Interviewer: The target is nitrogen regulatory protein P-II from Alphaproteobacteria: MITTFRRQKIEILVDAPLVRRVAAAAAGVGIVHYTLVPTLGGVGARGAWSDDQVTGAEAKVLFVAVTGEEKAEALATALAPLLDSHGLMLMIGPVEVVRGEKF

The starting nanobody is: QVQLQESGGGLVQPGGSLRLSCAASGDVSSINILGWYRQSPGKQRELVATILSSGRTIHVYSVKGRFTISRENAKNAWYLQMNSLKPEDTGVYYCHAILLDLRHSWGQGTQVTVSS

Folding the sequences together gives this model.
Amino acid sequence: MITTFRRQKIEILVDAPLVRRVAAAAAGVGIVHYTLVPTLGGVGARGAWSDDQVTGAEAKVLFVAVTGEEKAEALATALAPLLDSHGLMLMIGPVEVVRGEKF
Amino acid sequence: QVQLQESGGGLVQPGGSLRLSCAASGDVSSINILGWYRQSPGKQRELVATILSSGRTIHVYSVKGRFTISRENAKNAWYLQMNSLKPEDTGVYYCHAILLDLRHSWGQGTQVTVSS
């Protein structure tokens, strides 16, 4: 039986030009380990996006982190004013991790 | 734009105290996250403590119970009270503000040296 630890997984879908600012906000609440995942494209409430645009301005990146509940709540609070105005999709959920000391 | 200026650094003996100040000017009402970071020689800059516009604070484990971040609204100023200082607290301390629209600014830094 593998021992697991409860943490919070954060996923933020964000326009590529804003991803560094999202990472800075995450660092500002102590979330310093994350993965950036490029997306091929998709369809959301505000329409479609794709990574095949010449400028890349319409591309979106998925910011992924696993952290403790306090830091996840702090980041969500900080980003809440931007969800509608800047088109961020913020997903937070419980996750079990195998090596809890790394999160 | 927001401009940040740190002050209050210096030389102090182990066990001593310092209070760092961060004075903000410009679009101060848009500051969402204000953090104190430090950089020791040969290391990367790391978060020490943060305060959100809601008043919520976060302190990293290595300073919890010894350092306290606070805000003085009347002066547009933020403080880091540092008690029980240790040699490993030595470094350049920076103030960093993230605005509601995610723009951000760094201060210039203030040196803190803890040695006997």

Designer: Every structure and binding outcome here comes from prediction rather than measurement.

Interviewer: Numbering sequentially along each chain, would I98M make the binder better?

Designer: Probably not; predicted binding is worse. The binder's Ile98, in the CDR3 loop, rests against the target's helical Ala24 and Ala25. With methionine, no reliable binding arrangement emerges. A compact, branched side chain may suit these small residues better than a long, flexible one.

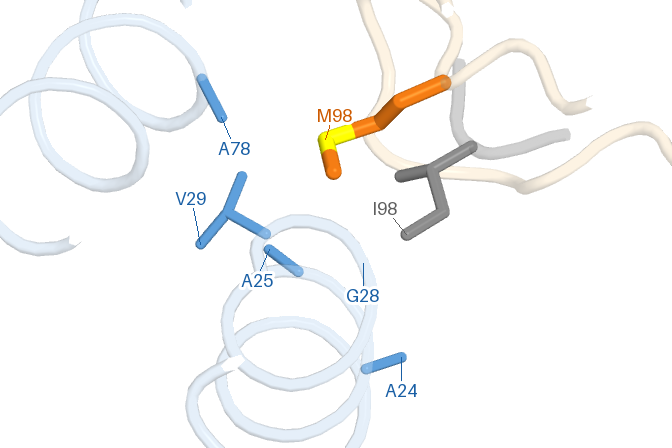
I98M near target Ala24 and Ala25, with the old side chain gray, the new one orange and target residues blue. Here and below, any dashes link polar atoms that lie close in one sampled model; the text follows the consensus of the predictions, so the two can differ.

Interviewer: What would you expect from I58V, in CDR2?

Designer: Expect roughly unchanged binding. Isoleucine lies against the target's Val29, while the shorter valine only grazes Val29, Glu70 and Ala74. The missing methyl group seems to matter little here, and the starting design remains the running best.

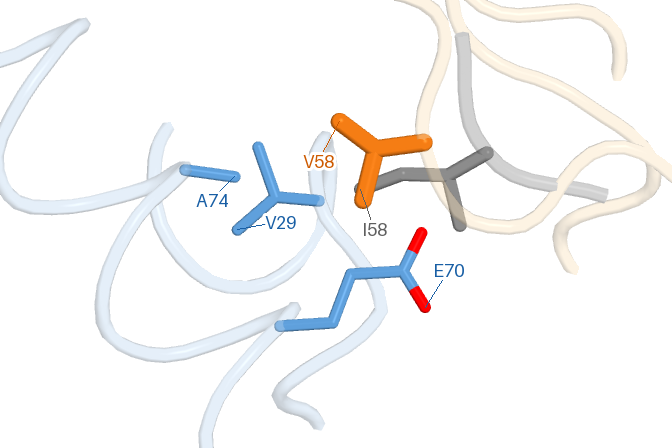
I58V beside target Val29, Glu70 and Ala74.

Interviewer: Would you keep the R56M/L102F variant or drop it?

Designer: Keep it; predicted binding improves greatly, making it the running best. In CDR2, methionine trades arginine's salt bridge to target Glu73 and hydrogen bond to the Glu70 backbone for packing against Glu73 and Ala74. In CDR3, phenylalanine retains leucine's contacts with target Arg21, Leu79 and Leu82 and adds Val22 and His86.

Elsewhere, binder Lys64 gains a salt bridge with target Glu70, and binder Leu100 meets target Pro81. The ring plausibly fills a largely hydrophobic patch more fully, but neither swap can take the credit alone.

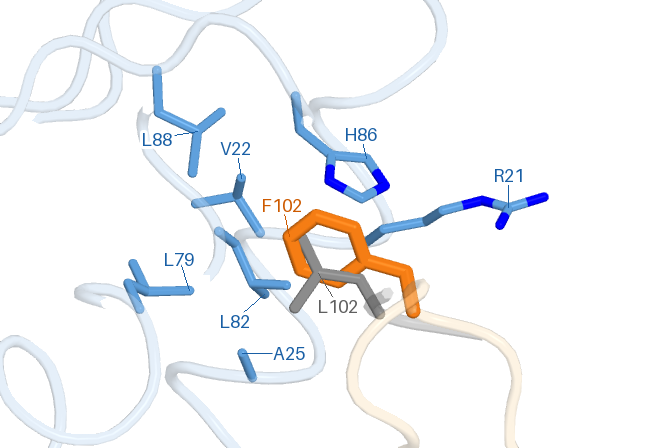
L102F among target Arg21, Val22, Leu79, Leu82 and His86.

Interviewer: Real talk, is L100A bad news for binding?

Designer: Yes, predicted binding suffers badly. The binder's Leu100, in CDR3, covers the target's Pro81 and Leu82, and the alanine variant cannot be placed with confidence. A lone methyl group is probably too short to cover that nonpolar surface.

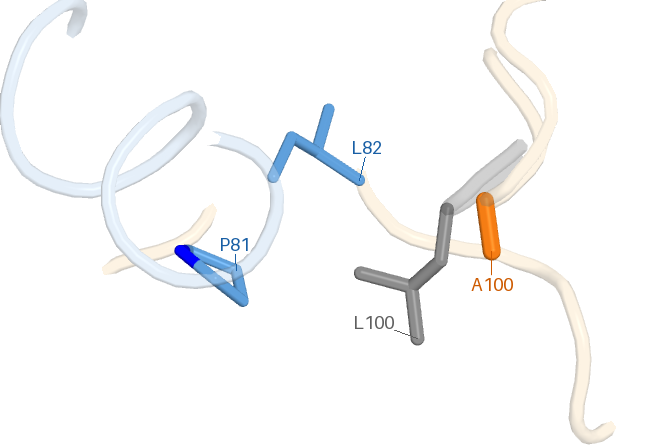
L100A laid onto the earlier design's pose, by target Pro81 and Leu82.

Interviewer: Is the I33Y variant worth pursuing for binding?

Designer: No, it is predicted to bind far worse. The binder's Ile33, in CDR1, nestles against target Ala25, Gly28 and Ala78. Tyrosine yields no dependable complex. Such small target residues let the binder come very close, which likely leaves no room for a ring.

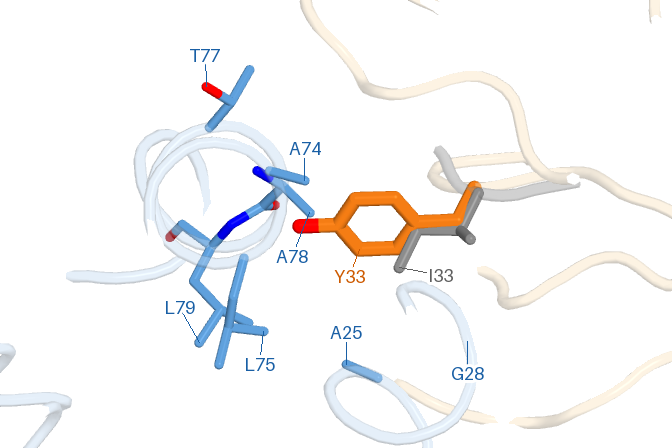
I33Y laid onto the earlier design's pose, near target Ala25, Gly28 and Ala78.

Interviewer: How does L52F/D101R compare with the running best?

Designer: It probably underperforms by a wide margin. Beforehand, Leu52 in CDR2 sits against target Ala74, Thr77 and Ala78, while Asp101 in CDR3 just brushes target Arg21 and His86. Afterward, the binder's placement is uncertain. Extra bulk at 52 or a positive charge near Arg21 could be responsible; this trial cannot separate them.

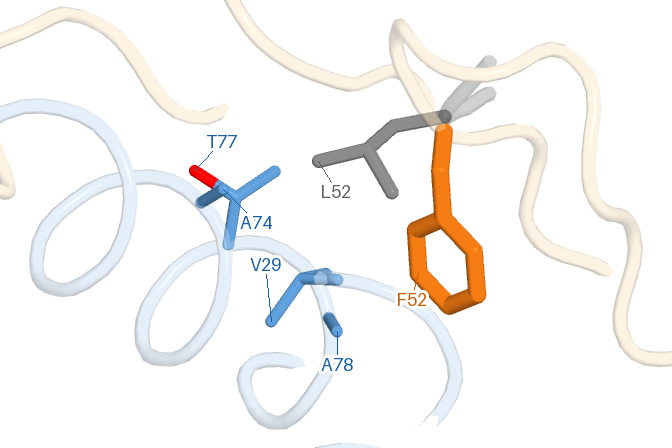
L52F beside target Val29, Ala74, Thr77 and Ala78.

Interviewer: Would L52F alone make the binder better?

Designer: Probably not; the prediction is far worse. Leucine's fit against target Ala74, Thr77 and Ala78 again gives way to an unresolved complex. This swap is therefore enough to do the damage, perhaps because a rigid ring fits poorly against the helix. The effect of D101R alone remains unknown.

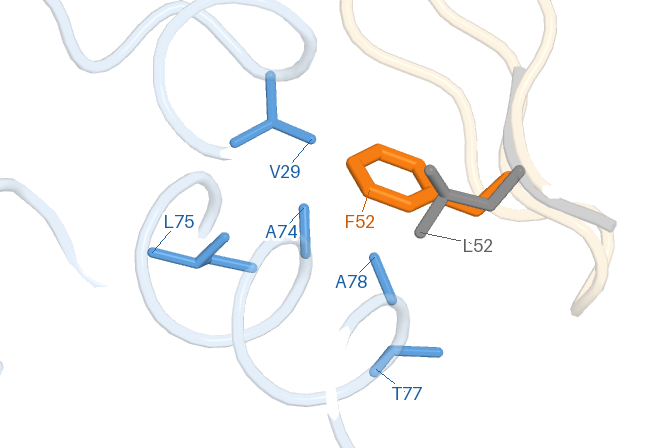
L52F alone, laid onto the earlier design's pose, near target Ala74, Thr77 and Ala78.

Interviewer: What would you expect if H104Q were applied?

Designer: Expect stronger binding, probably, and the swap joins the running best. The binder's His104, in CDR3, has no consistent contact with the target, and glutamine only skims target Ala24. Meanwhile, binder Phe102 loses its contact with target Val22. These contacts don't explain the gain.

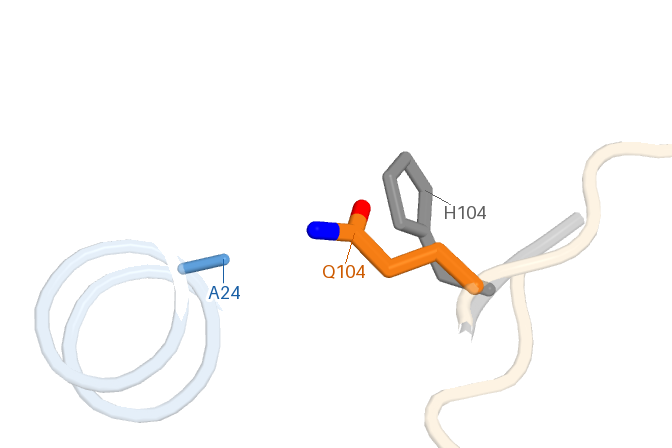
H104Q near target Ala24.

Interviewer: Would you keep L100F or drop it?

Designer: Keep it; modelled binding improves, so it carries forward. In the running best, leucine contacts only the target's Pro81, whereas phenylalanine spans Pro81 and Leu82. Aromatic rings often stack well against proline. Together with the alanine trial, this suggests that position 100 rewards broad hydrophobic coverage.

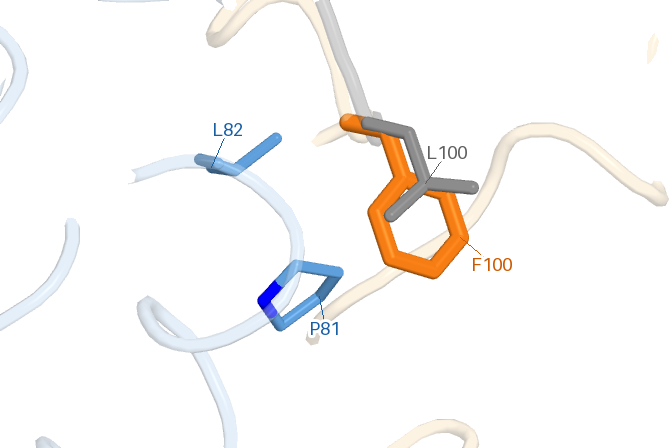
L100F beside target Pro81 and Leu82.

Interviewer: Is T50I bad news for binding?

Designer: Yes, computed binding falls sharply. The binder's Thr50, in CDR2, hydrogen-bonds to the backbone of target Gly28. Isoleucine has no hydroxyl for that bond and leans on target Val29 instead. Binder Ile33, Leu47 and Ile98 also lose contact with target Gly28, Val29 and Ala24, respectively, so the larger side chain may nudge that whole helix away.

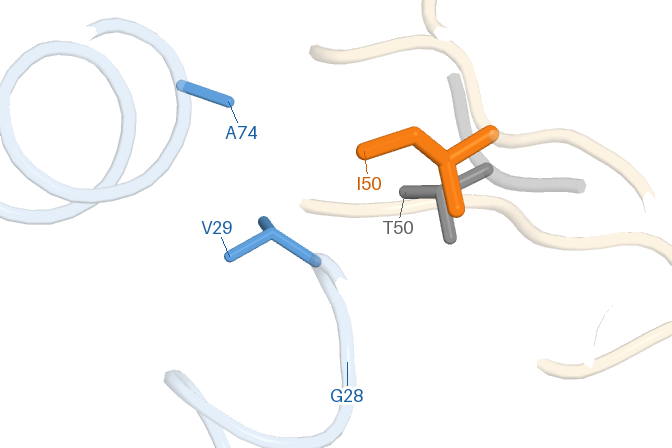
T50I near target Gly28, Val29 and Ala74.

Interviewer: Is L52E worth pursuing?

Designer: No, expected binding is much weaker. Where leucine covers target Ala74, Thr77 and Ala78, glutamate leaves no trustworthy arrangement to inspect. Burying a charge there without a partner is probably costly. Since phenylalanine also fares poorly, this position seems to need both nonpolar character and a particular shape.

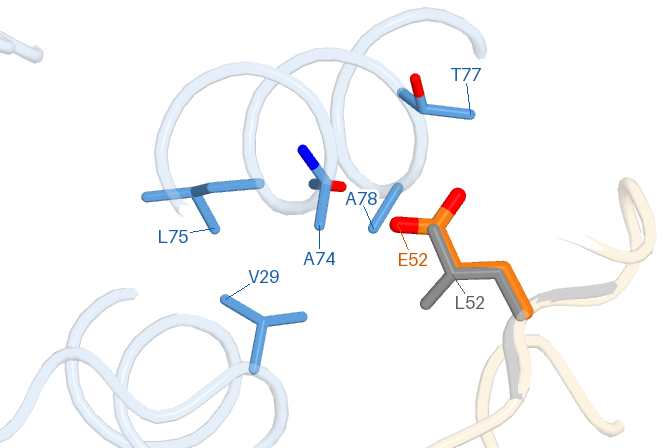
L52E laid onto the earlier design's pose, near target Ala74, Thr77 and Ala78.

Interviewer: Evaluate I33V against the running best.

Designer: It probably falls far short. Isoleucine fits against target Ala25, Gly28 and Ala78, but valine hardly reaches Gly28 and Ala78. Binder Lys64 loses its salt bridge to target Glu70, binder Ile58 loses target Lys71, and binder Ile98 shifts from target Ala24 to Ala25. New contacts from binder Thr50 and Phe102 to target Gly28 and Leu88, respectively, apparently don't compensate. Taken with tyrosine, this suggests a narrow size tolerance at 33.

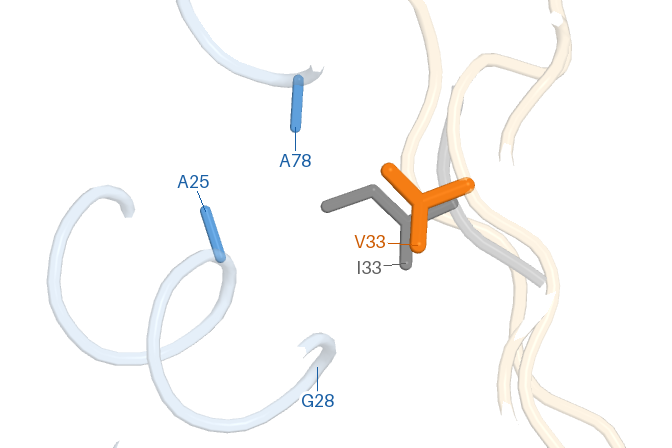
I33V beside target Ala25, Gly28 and Ala78.

Interviewer: Would F102T make the binder better?

Designer: Probably not; it looks far worse in the prediction. Phenylalanine reaches target Arg21, Val22, Leu79, Leu82 and His86, while threonine retains only Arg21. Binder Leu47 also loses target Val29, and binder Phe100 loses target Leu82. A small polar side chain likely leaves the hydrophobic patch unfilled.

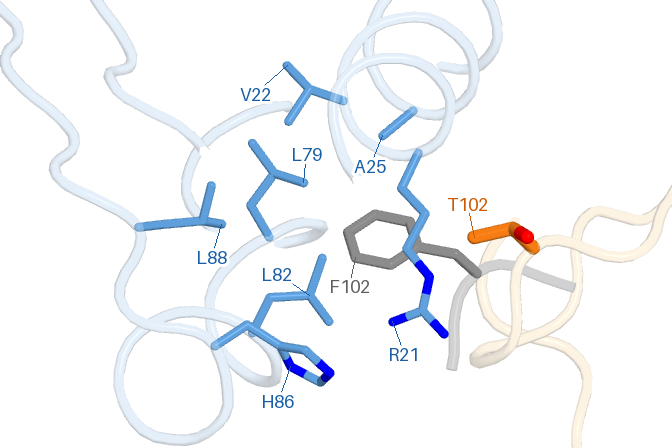
F102T among target Arg21, Val22, Leu79, Leu82 and His86.

Interviewer: What would you expect from M56R/F102L?

Designer: Expect much weaker binding. Both swaps restore starting residues. Arginine keeps methionine's contacts with target Glu73 and Ala74 and regains the Glu73 salt bridge. Leucine holds target Arg21 and Leu82 but gives up Val22, Leu79 and His86.

Among other shifts, binder Asp101 gains a backbone hydrogen bond with target Arg21, while binder Ile33 loses target Gly28. The added polar bonds seem not to repay the lost packing, though the two swaps again can't be separated.

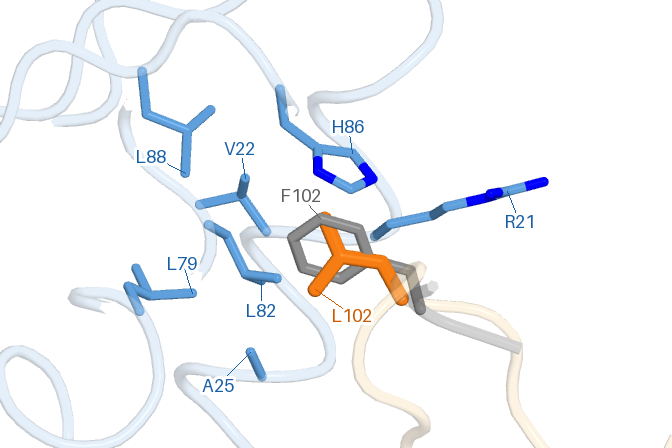
F102L among target Arg21, Val22, Leu79, Leu82 and His86.

Interviewer: Would you keep the I58Y variant or drop it?

Designer: Drop it; predicted binding suffers severely. In the running best, Ile58 lies against target Glu70, Lys71 and Ala74. With tyrosine, no convincing complex forms in the model. Valine's neutral result in the starting design suggests that this spot accepts a little trimming more readily than a bulky ring.

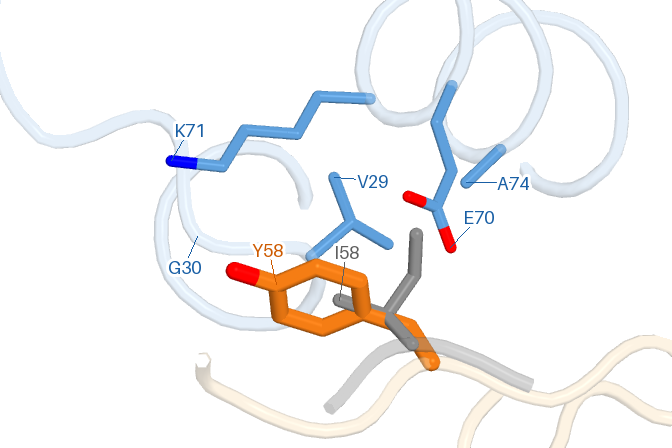
I58Y near target Val29, Glu70, Lys71 and Ala74.

Interviewer: Is T50S/D101Y bad news for binding?

Designer: Yes, modelled binding drops steeply. Yet serine preserves threonine's hydrogen bond to target Gly28, and tyrosine, like aspartate, only grazes target Arg21 and His86. Binder Ile58 even gains contact with target Val29. The contacts don't account for the loss, and neither swap can be singled out.

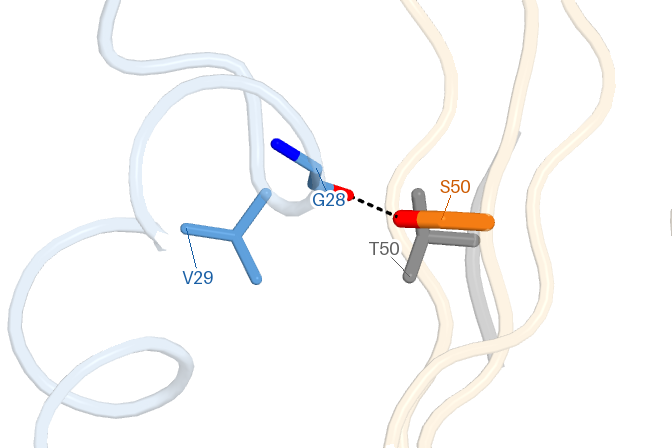
T50S beside target Gly28 and Val29.

Interviewer: Is T50G worth pursuing for binding?

Designer: No, it is predicted to bind worse. Glycine loses the hydrogen bond to target Gly28 and makes only faint contact there. Binder Leu47, Ile58 and Ile98 pick up target Gly28, Val29 and Ala25, respectively, while binder Phe100 loses target Leu82. Neighbours may partly close the gap, which could explain why glycine costs less than isoleucine.

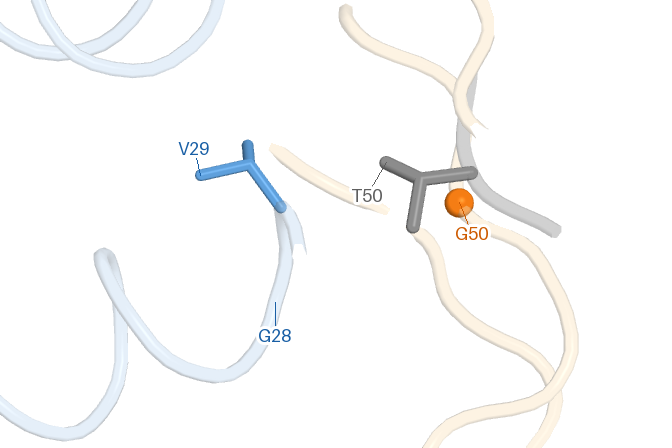
T50G beside target Gly28 and Val29.

Interviewer: How does I58Q compare with the running best?

Designer: It probably underperforms, with weaker predicted binding. Glutamine keeps isoleucine's contacts with target Lys71 and Ala74, and replaces packing against Glu70 with a hydrogen bond to its backbone. That bond may not repay the cost of stripping water from a flexible polar side chain and holding it still.

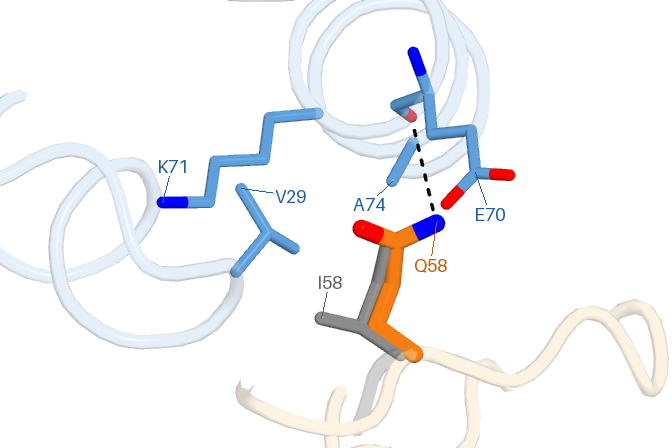
I58Q near target Val29, Glu70, Lys71 and Ala74.

Interviewer: Which design comes out best overall?

Designer: The one carrying R56M/L100F/L102F/H104Q. It is predicted to bind far better than the start, with a confidently modelled interface. Its sequence is: QVQLQESGGGLVQPGGSLRLSCAASGDVSSINILGWYRQSPGKQRELVATILSSGMTIHVYSVKGRFTISRENAKNAWYLQMNSLKPEDTGVYYCHAILFDFRQSWGQGTQVTVSS

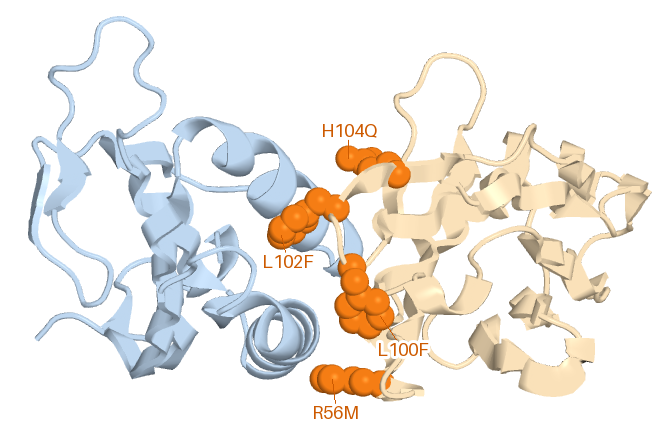
The whole final complex, with the target pale blue, the binder pale orange and the side chains that differ from the start as orange spheres.

Interviewer: What does this target want from a binder?

Designer: The predictions favor hydrophobic side chains sized to each part of its helical surface. In CDR3, that means rings: Phe100 over target Pro81 and Leu82, and Phe102 among target Arg21, Val22, Leu79, Leu82 and His86. Binder Met56 is favored in company with Phe102, and Gln104 for reasons that remain unclear.

Facing the target's alanine-rich stretches, they favor medium, branched side chains: the binder's Ile33, Leu52, Ile58 and Ile98, with framework Leu47 against target Val29. The modelled polar anchors are binder Thr50 and Asn32, bonding to the backbones of target Gly28 and Ala78, and binder Lys64, pairing with target Glu70. Of those anchors, only Thr50 is varied in these trials.

On the binder, the predictions argue against rings at 33, 52 and 58, shrinking 33, 100 or 102, glutamate at 52, glutamine at 58, methionine at 98, and removing the hydroxyl at 50. They also give no support for trading close packing for an extra polar bond.